The site on this octanoyltransferase from Pseudomonadota poses a problem of mixed chemistry. Nonpolar side chains from a helix, a strand and several loops lie among positively charged arginines and a lysine, while glycines leave stretches of backbone accessible. A binder has to cover the greasy parts without stripping water from polar groups and leaving them unpaired.

The target sequence is: MSRFDASTVTVRDLGVVDYQACLRAMQDFTIRRGPATGDELWLLQHPPVYTLGLNARQAVLANPTGIPVVKCDRGGDISYHGPGQLVAYVLIDLRRRGWGVKQLVHALEQSVLDFLGERAIEAGRRPGAPGVYVDGRKIAQLGLRIRRGASYHGLSFNIDMDLAPFRQIRPCGIEGLEVTQLAALPGGKIPLNIAADGLRTQLLRRLEYNHTTVSSPDPA

The starting design, a minibinder of 94 residues, is: MLTIEYTNYSGQKYKIKILDLSLEKFKKLKIGEDSSVKIEAENLETGEKKILTVFEYAYQDKGKKAIIIIDMELQIEHKVYLDKDGELKVEEIN

The predicted pose of the binder on its target:
């Protein structure tokens, strides 16, 4: 019987990936995983998409640009993804790790806070409102699903993107989501791949994984 | 009716009612099976109420069945279990 090393994670850089295909891949991974299945971290972008979480059924969405709207199984309300937003999906067996959801959320938020802190950008949390905020505007969004004690979905971090679609989420008197992005902040205009490398480093540290990016099957 | 009362980190007081987790549903949900439950969240200072659908799943807690109820936004992570008299109880995890 081989020993599983829970401190190892497979990191996948997936590029730009269709949302529904990625959603299905996360769901399939989570349903098929067993006690020896390693944790994974997927880094990627999506083409423009609005996603409707479990509690968004009754939300009103104006969509004059025709951006696809996809129902999904994460908690929460409506969100938006598009090019220039770095997405990190966290496929972690929380029961095996002995982690609660609060600990995972804290680690994800802290990873972005540490990334921004290294760049002298002041950022914070809001109690009761998971995410990372700069000057009261959300720069990173969290949404998770826990299924059979394992997580999927994750966080999105606004790097250098078109923010206008976020403004379309808030019709009918619902208080609007104010967002920002790294490129709108002093010293924040950096290439996406540099932001991805920096976020990956902080995620590996705060999630307490060894920084081997894969369990290599065997170079020998 | 299962209820949770707590004060969040910003000092806001909440009452949470777990609306659709009956003893019958608890008994039918198998270990490892996922489901969802509706809750009513009331901010006790403003009287504002929301109905939310949140996730649940069943697991073994020290040899006995329990159901975890989780919501990130409300900071809920609570265990539902049967007490010695066969009645549903709820308590905070961690």
């Amino acid at each position: 019987m081989s020993r599983f090393d829970a401190s190892t994670v497979t990191v996948r850089d997936l590029g730009v990936v269709d949302y529904q295909a990625c959603l299905r891949a996360m769901q399939d991974f989570t349903i098929r995983r067993g006690p020896a299945t390693g944790d994974e971290l997927w880094l990627l972008q999506h083409p423009p998409v609005y996603t409707l979480g479990l509690n968004a059924r009754q939300a009103v969405l104006a969509n004059p640009t025709g951006i696809p709207v996809v129902k999904c199984d994460r908690g929460g309300d409506i969100s938006y993804h598009g090019p220039g937003q770095l997405v990190a999906y966290v496929l972690i067996d929380l029961r095996r790790r002995g982690w609660g959801v609060k600990q995972l959320v804290h680690a994800l938020e802290q990873s972005v806070l540490d990334f921004l802190g290294e760049r002298a950008i002041e950022a914070g949390r809001r109690p009761g409102a998971p995410g990372v905020y700069v000057d009261g505007r959300k720069i990173a969004q969290l949404g998770l699903r826990i299924r059979r004690g394992a997580s999927y979905h994750g966080l999105s971090f606004n790097i250098d993107m078109d923010l206008a679609p976020f403004r379309q989420i808030r019709p009918c008197g619902i208080e609007g989501l104010e967002v920002t992005q790294l490129a709108a902040l002093p010293g924040g205009k950096i290439p996406l791949n540099i932001a991805a490398d920096g976020l990956r480093t902080q995620l590996l540290r705060r999630l307490e994984y060894n920084h081997t990016t894969v369990s290599s099957p065997d170079p020998a | 009716m299962l209820t949770i009362e707590y004060t969040n980190y910003s000092g806001q007081k909440y009452k949470i009612k777990i609306l659709d987790l009956s003893l019958e549903k608890f008994k039918k949900l198998k270990i490892g099976e996922d489901s969802s439950v509706k809750i009513e969240a009331e901010n006790l200072e403003t009287g504002e109420k929301k109905i939310l659908t949140v996730f649940e799943y069943a697991y073994q807690d020290k040899g006995k069945k329990a159901i975890i109820i989780i919501d990130m936004e409300l900071q809920i992570e609570h265990k539902v279990y049967l007490d010695k008299d066969g009645e549903l109880k709820v308590e905070e995890i961690n």

All structures and effects on binding described here come from computational prediction, and none from measurement. Every substitution is in the binder, and each trial is built on the best design so far and compared with it.

In the first trial, Glu77→Val appears to impair predicted binding severely. The binder's Glu77, on its sixth strand, lies against target Gly100 and Val101 and forms a hydrogen bond with the Val101 backbone. A carboxylate suits the start of a helix, where backbone NH groups lack partners, and a valine side chain cannot accept such a bond. That is a likely cause, although the variant cannot be placed on the target with confidence.

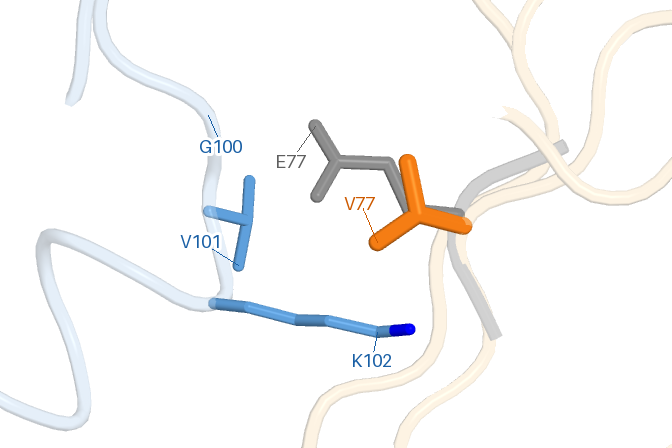
Glu77→Val is laid onto the earlier design's pose, with the old side chain in gray, the new one in orange, and target Gly100, Val101 and Lys102 in blue. Only one of the repeated predictions is pictured each time, with dashes for its possible hydrogen bonds; some don't hold up in repeat predictions, and the text doesn't count them.

After Thr53→Asp/Glu92→Trp, modelled binding deteriorates. On the binder's fourth strand, Thr53 touches target Leu54 and makes a backbone hydrogen bond to target Asn55, while Glu92 on its seventh forms a salt bridge with target Lys102. The pair puts a charge beside a leucine and removes one from beside a lysine. Either could be costly, and no reliable pose emerges to help distinguish them.

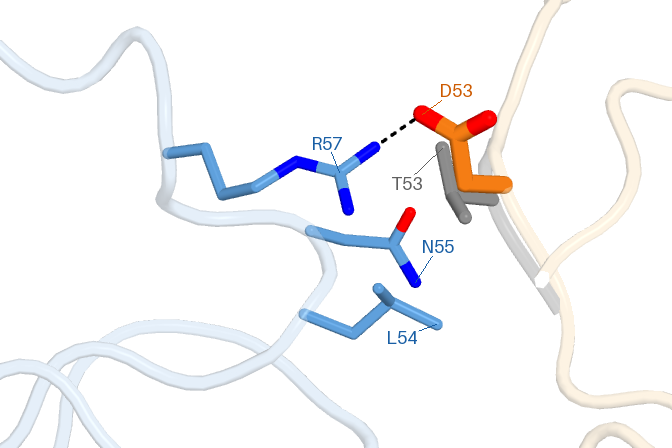
Thr53→Asp is shown with target Leu54, Asn55 and Arg57.

The predicted outcome for Ile70→Ala is a loss. From the binder's fifth strand, Ile70 reaches target Val101 and Ile146, joining nonpolar groups of the helix and the strand. Alanine is probably too short to fill that space, though the variant's position on the target is uncertain.

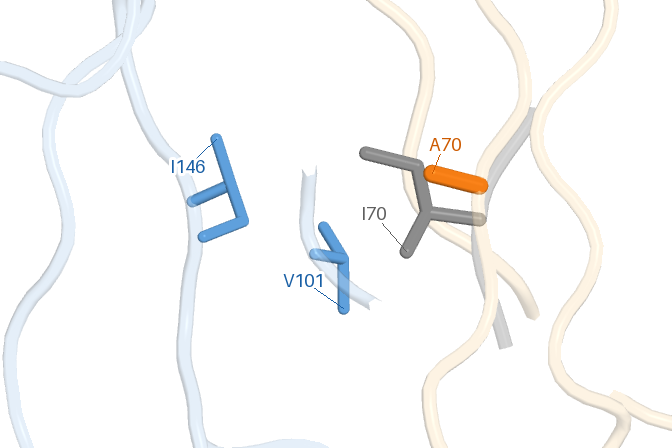
Ile70→Ala is shown with target Val101 and Ile146.

The Met72→Ala variant is predicted to bind far more strongly than the starting design. Met72 extends from a binder loop to target Val105, Pro130, Leu142, Gly143 and Leu144, whereas alanine touches only Leu144. The whole binder shifts: its Tyr9 meets target His106 and its Asn94 meets target Gly100. In exchange, binder Ser10 leaves target Pro127, binder Tyr57 leaves target Gly149, and binder Asp34 loses a hydrogen bond to the backbone of target Arg148. Despite its many contacts, methionine may have been propping the binder in a poorer position. Ala72 is carried forward.

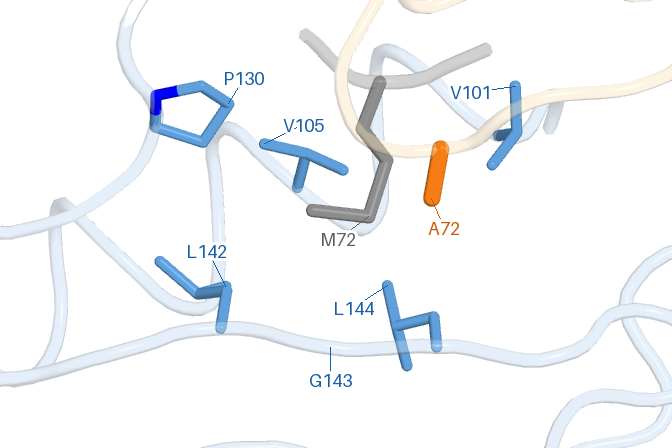
Met72→Ala is shown among target Val101, Val105, Pro130, Leu142, Gly143 and Leu144.

Phe55→Asp appears to weaken computed binding greatly. Phe55, on the binder's fourth strand, rests against target Leu54, Arg74 and Arg145. An acid might seem a natural partner for arginines, but their flat guanidinium groups and aliphatic stems also pack well against aromatic rings. The variant has no dependable pose, and the result suggests that charge cannot replace the ring's broad surface.

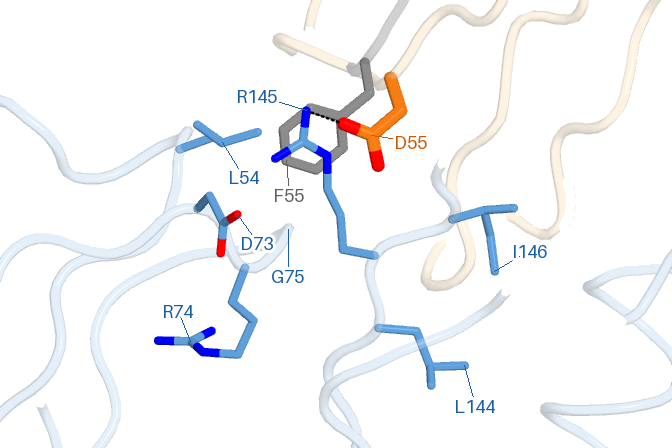
Phe55→Asp is shown with nearby target residues, including Leu54, Arg74 and Arg145.

Predicted binding falls sharply after Val54→Met. The binder's Val54, also on the fourth strand, only grazes target Leu54, and the variant cannot be positioned reliably, so contacts do not explain the result. One possibility is that the β-branched valine supports the strand presenting binder Thr53 and Phe55.

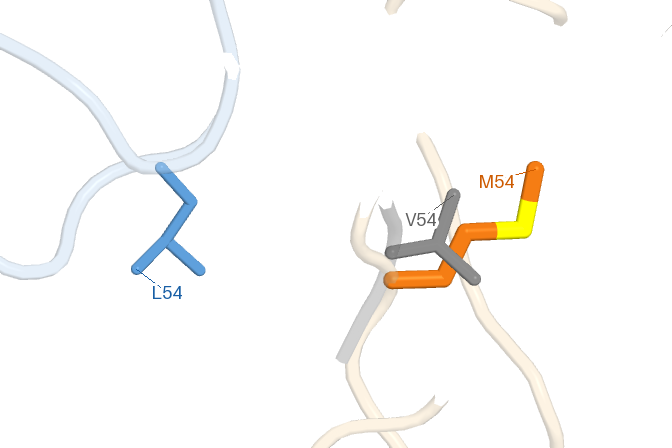
The binder's Val54→Met is shown beside the target's Leu54.

For Gln12→Tyr, the computed outcome is a gain. This position on the binder's second strand lies against target Pro127 before and after, with no new partner. Aromatic rings often stack favorably on proline, so a better version of the same contact is a reasonable inference. Tyr12 joins Ala72 in the best design so far.

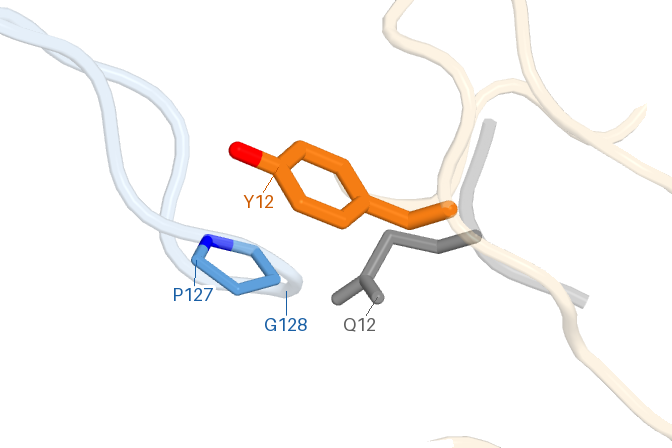
Gln12→Tyr is shown with target Pro127 and Gly128.

The Tyr12→Lys variant is expected to bind less strongly than the best design so far. Lysine still reaches target Pro127. Elsewhere, binder Leu52 gains contact with target Asn55, and binder Asp34 loses its salt bridge to target Arg145. A flexible cation may be a poorer partner for proline than the ring was, and the distant loss may contribute.

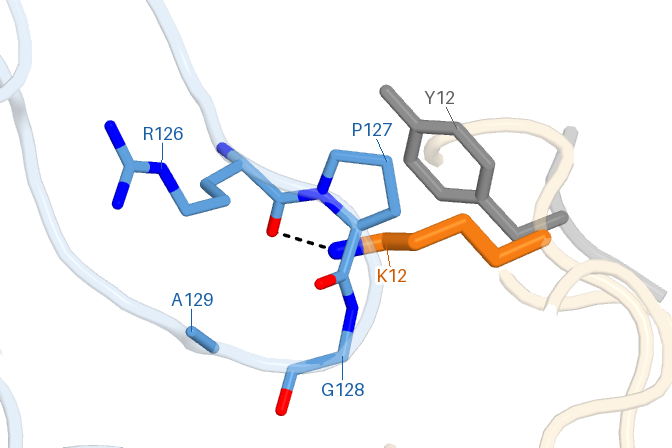
Tyr12→Lys is shown against the target loop from Arg126 to Ala129.

Tyr9→Trp appears to impair modelled binding. From a binder loop, Tyr9 lies along the target helix at Lys102, Gln103 and His106, of which tryptophan keeps only Lys102. Binder Tyr14 also loses a hydrogen bond to the backbone of target Gly128, although binder Glu77 gains contact with target Gly100. The larger ring seems to fit the helix surface less well.

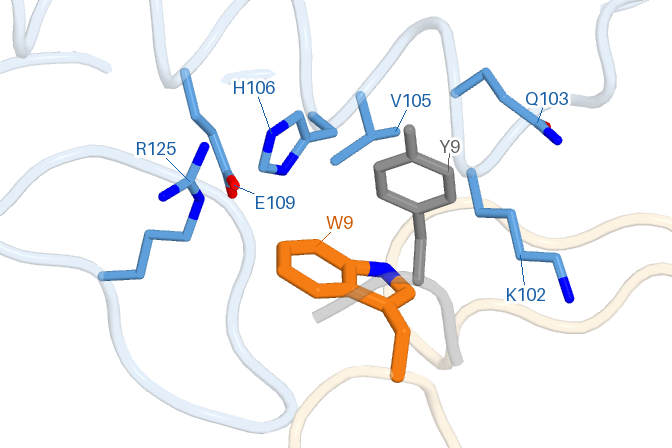
Tyr9→Trp is shown with target Lys102, Gln103, Val105, His106, Glu109 and Arg125.

After Asp34→Glu/Phe55→Ile, predicted binding deteriorates greatly. On the binder's third strand, glutamate preserves the salt bridges of Asp34 to target Arg145 and Arg147 and adds packing against the latter. Isoleucine keeps the phenylalanine's contacts with target Leu54 and Arg145 but loses Arg74 and Gly75. Binder Thr53 and Ile70 lose packing with target Leu54 and Val101 respectively, while binder Leu52 and Leu74 pick up target Asn55 and Gly128. Loss of the ring would fit the Phe55→Asp result, but the longer acid may share the blame.

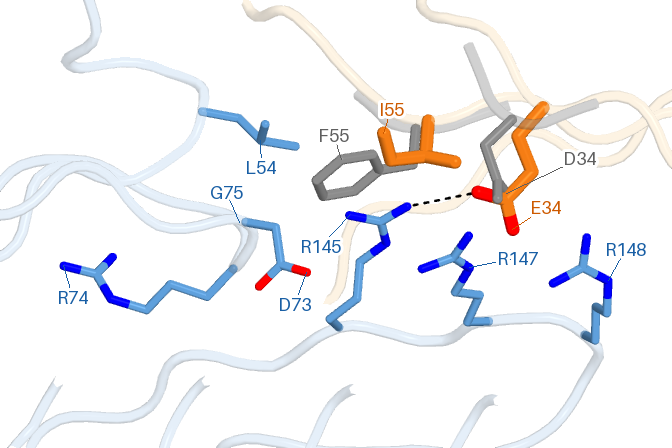
Asp34→Glu/Phe55→Ile is shown with target residues including Leu54, Arg74, Gly75, Arg145 and Arg147.

The predicted outcome for Tyr9→Arg is a wash. Arginine stays against target Lys102 and His106, gives up Gln103, and adds a hydrogen bond to His106. Unlike tryptophan it keeps hold of the histidine, which may be why it is tolerated. The best design so far retains Tyr9.

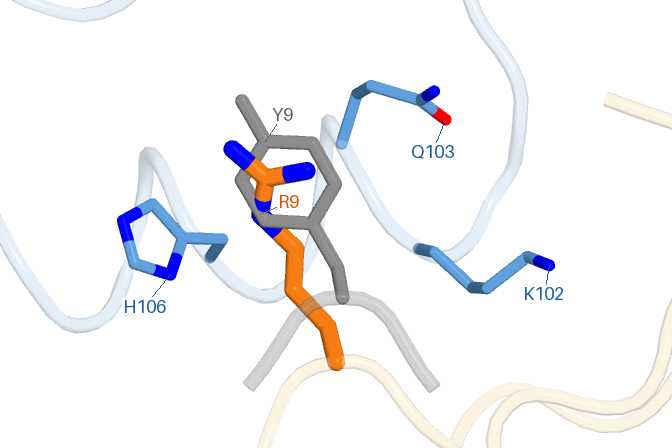
Tyr9→Arg is shown with target Lys102, Gln103 and His106.

The Glu73→Asp/Glu92→Asn variant is computed to bind less strongly. In the binder loop, Asp73 touches target Pro130 as glutamate did, and binder Leu52 gains contact with target Asn55. Binder Asn92, however, has no lasting contact in place of the salt bridge to target Lys102. That missing charge pair is the more visible explanation, though neither substitution is tested alone.

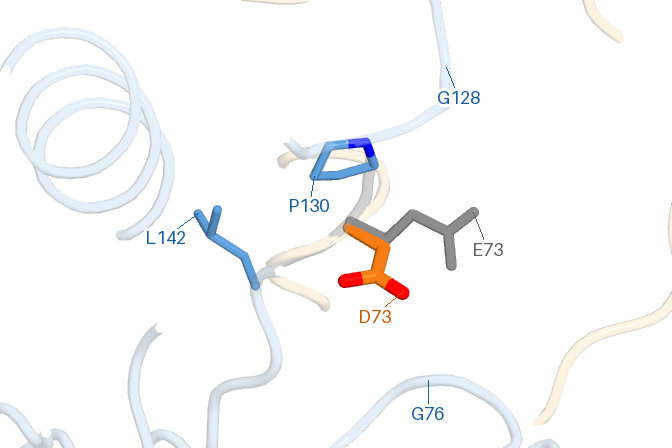
Glu73→Asp is shown with target Gly76, Gly128, Pro130 and Leu142.

Gln75→Tyr appears to damage predicted binding badly. Gln75, on the binder's sixth strand, sits against target Lys102 and Val105, and tyrosine keeps both while reaching Pro130. Other contacts form, including a backbone hydrogen bond from binder Ile93 to target Lys102, but the salt bridge from binder Asp34 to target Arg145 breaks. These changes hardly account for so large a loss. The ring may be too bulky for the binder to seat properly.

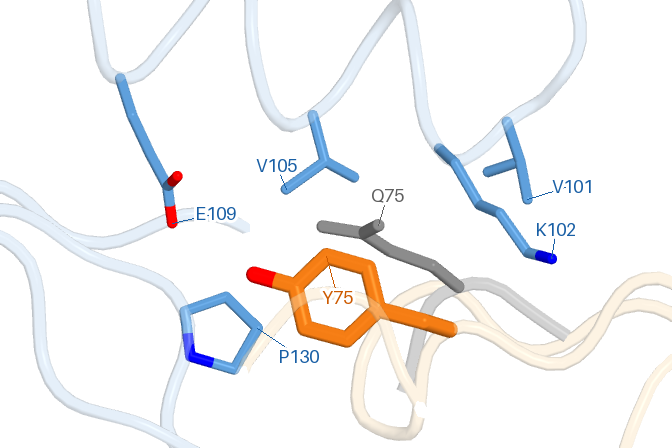
Gln75→Tyr is shown with target Val101, Lys102, Val105, Glu109 and Pro130.

Modelled binding improves after Tyr12→Gln/Gln75→Thr. The binder's restored Gln12 still touches target Pro127, and its Thr75 still touches target Lys102 and Val105. The differences lie elsewhere: binder Thr7 gains a backbone hydrogen bond to target Lys102, and binder Tyr9 gains packing with target Val105 and a hydrogen bond to Glu109. Binder Tyr14 loses its bond to target Gly128, and binder Ile70 leaves target Val101.

Both substitutions are carried forward. The result differs only by Thr75 from the earlier Met72→Ala design, which had already been surpassed, so threonine looks beneficial. Being short and well suited to a strand, it may let the binder settle against the helix. Whether Tyr12 would help alongside it is untested.

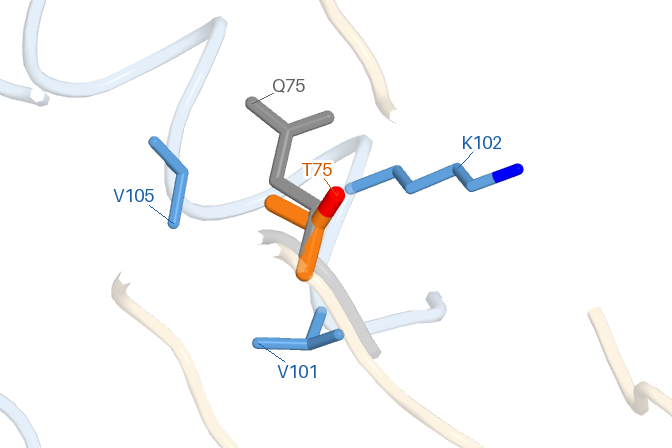
Gln75→Thr is shown with target Val101, Lys102 and Val105.

For Glu73→Phe/Asn94→His, the computed outcome is a heavy loss. Binder Phe73 keeps target Pro130 and adds Gly128, while histidine at the binder's C terminus only brushes target Gly100, against which asparagine rested. Binder Ser10 gains target Pro127, and binder Glu77 loses its packing with target Val101. A disturbed fit at the helix start, or removal of an acid near a basic site, could be responsible, but the two substitutions cannot be separated.

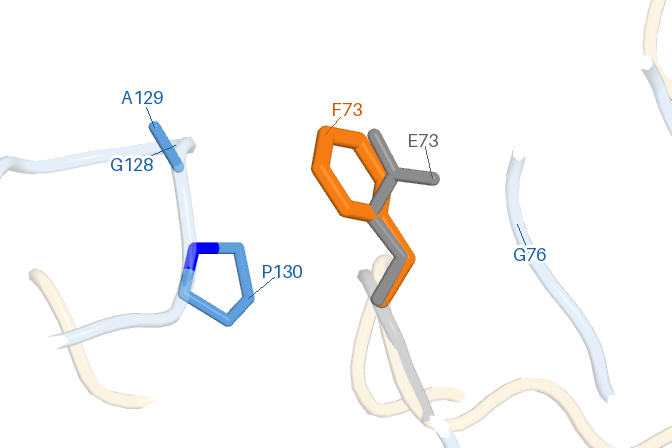
Glu73→Phe is shown with target Gly76, Gly128, Ala129 and Pro130.

The Glu87→Lys variant is predicted to bind about as strongly as the best design so far. At this position on the binder's seventh strand, neither side chain makes a persistent contact with the target, which probably explains why even a charge reversal matters little. It is not kept.

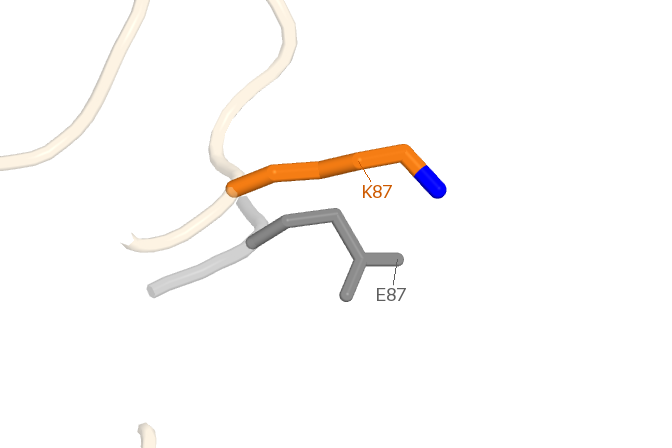
Glu87→Lys is shown with no target residue near enough to draw.

Thr53→Trp/Phe55→Ser appears to impair computed binding severely. Binder Trp53 keeps the backbone hydrogen bond to target Asn55 but trades Leu54 for Arg57. Binder Ser55 hydrogen-bonds to target Arg145, giving up the ring's packing with Leu54, Arg74 and Arg145. Further off, binder Tyr9 and Glu73 lose packing contacts, while binder Ser10 and Ile70 gain them. Neither substituted position now covers target Leu54, a plausible joint cost.

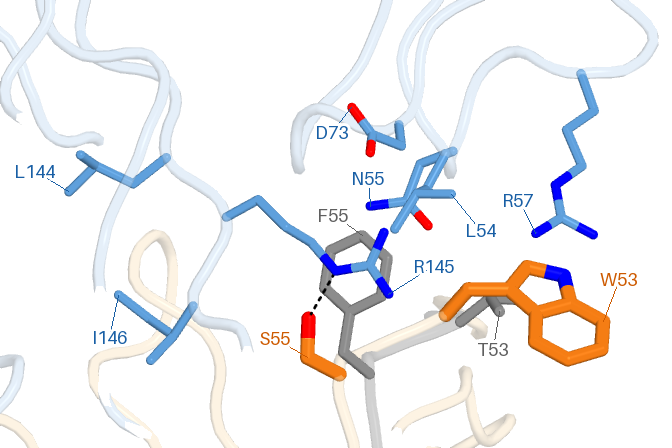
Thr53→Trp/Phe55→Ser is shown with target residues including Leu54, Asn55, Arg57 and Arg145.

After Leu52→Phe, predicted binding declines. Both side chains, on the binder's fourth strand, merely skim target Asn55. Binder Tyr9 loses target Lys102 and binder Glu73 loses target Pro130, while binder Ser10 and Ile70 gain target Pro127 and Val101 respectively. The local contact offers no explanation, so the effect may be indirect.

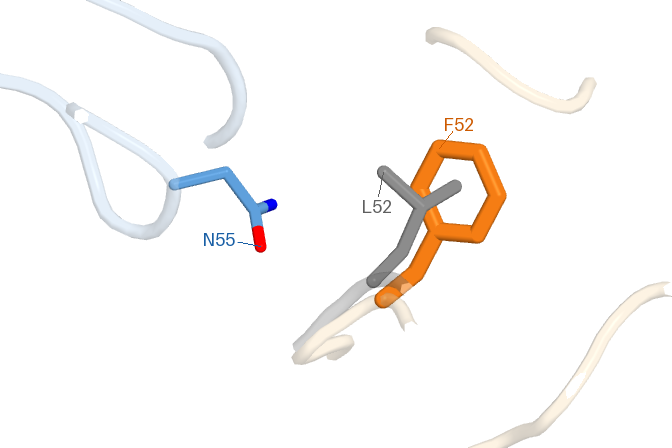
Leu52→Phe is shown beside target Asn55.

The best design overall is the starting sequence with Met72→Ala/Gln75→Thr. It is predicted to bind far better than the start, with a confidently modelled interface.

Its sequence is: MLTIEYTNYSGQKYKIKILDLSLEKFKKLKIGEDSSVKIEAENLETGEKKILTVFEYAYQDKGKKAIIIIDAELTIEHKVYLDKDGELKVEEIN

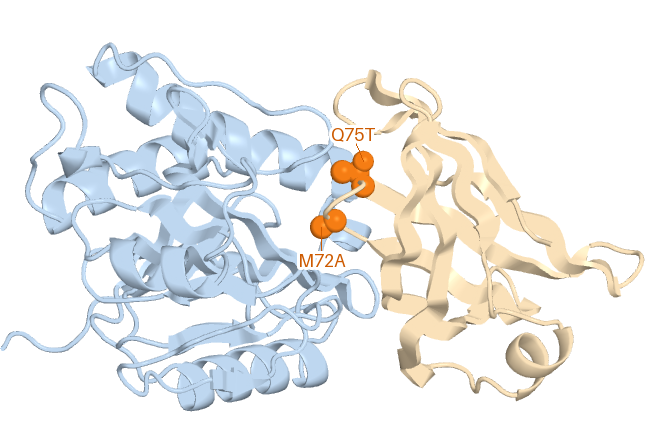
The final complex is shown with the target in pale blue, the binder in pale orange, and the side chains from Met72→Ala/Gln75→Thr as orange spheres.

The predictions favor a binder that keeps its side chains compact at the centre of this site, with Ala72 against target Leu144 and Thr75 against target Lys102 and Val105. Nearby they favor substantial nonpolar groups: binder Ile70 on target Ile146, and the ring of binder Phe55 among target Leu54, Arg74 and Arg145. Binder Tyr9 covers the helix and bonds to target Glu109, and arginine did comparably there in an earlier design. At binder position 12, facing target Pro127, glutamine serves, and tyrosine did better than either glutamine or lysine when Gln75 was present.

Acids meet the target's polar groups. Binder Glu77 bonds to the backbone of target Val101, binder Asp34 pairs with target Arg145 and Arg147, and binder Glu92 pairs with target Lys102, although only Glu77 was tested alone. The predictions argue against removing Glu77, shrinking Ile70 or giving up the Phe55 ring in the binder. They also disfavor methionine at its position 72, tyrosine at 75, tryptophan at 9, and larger side chains at 52 and 54, which flank the backbone hydrogen bond from binder Thr53 to target Asn55.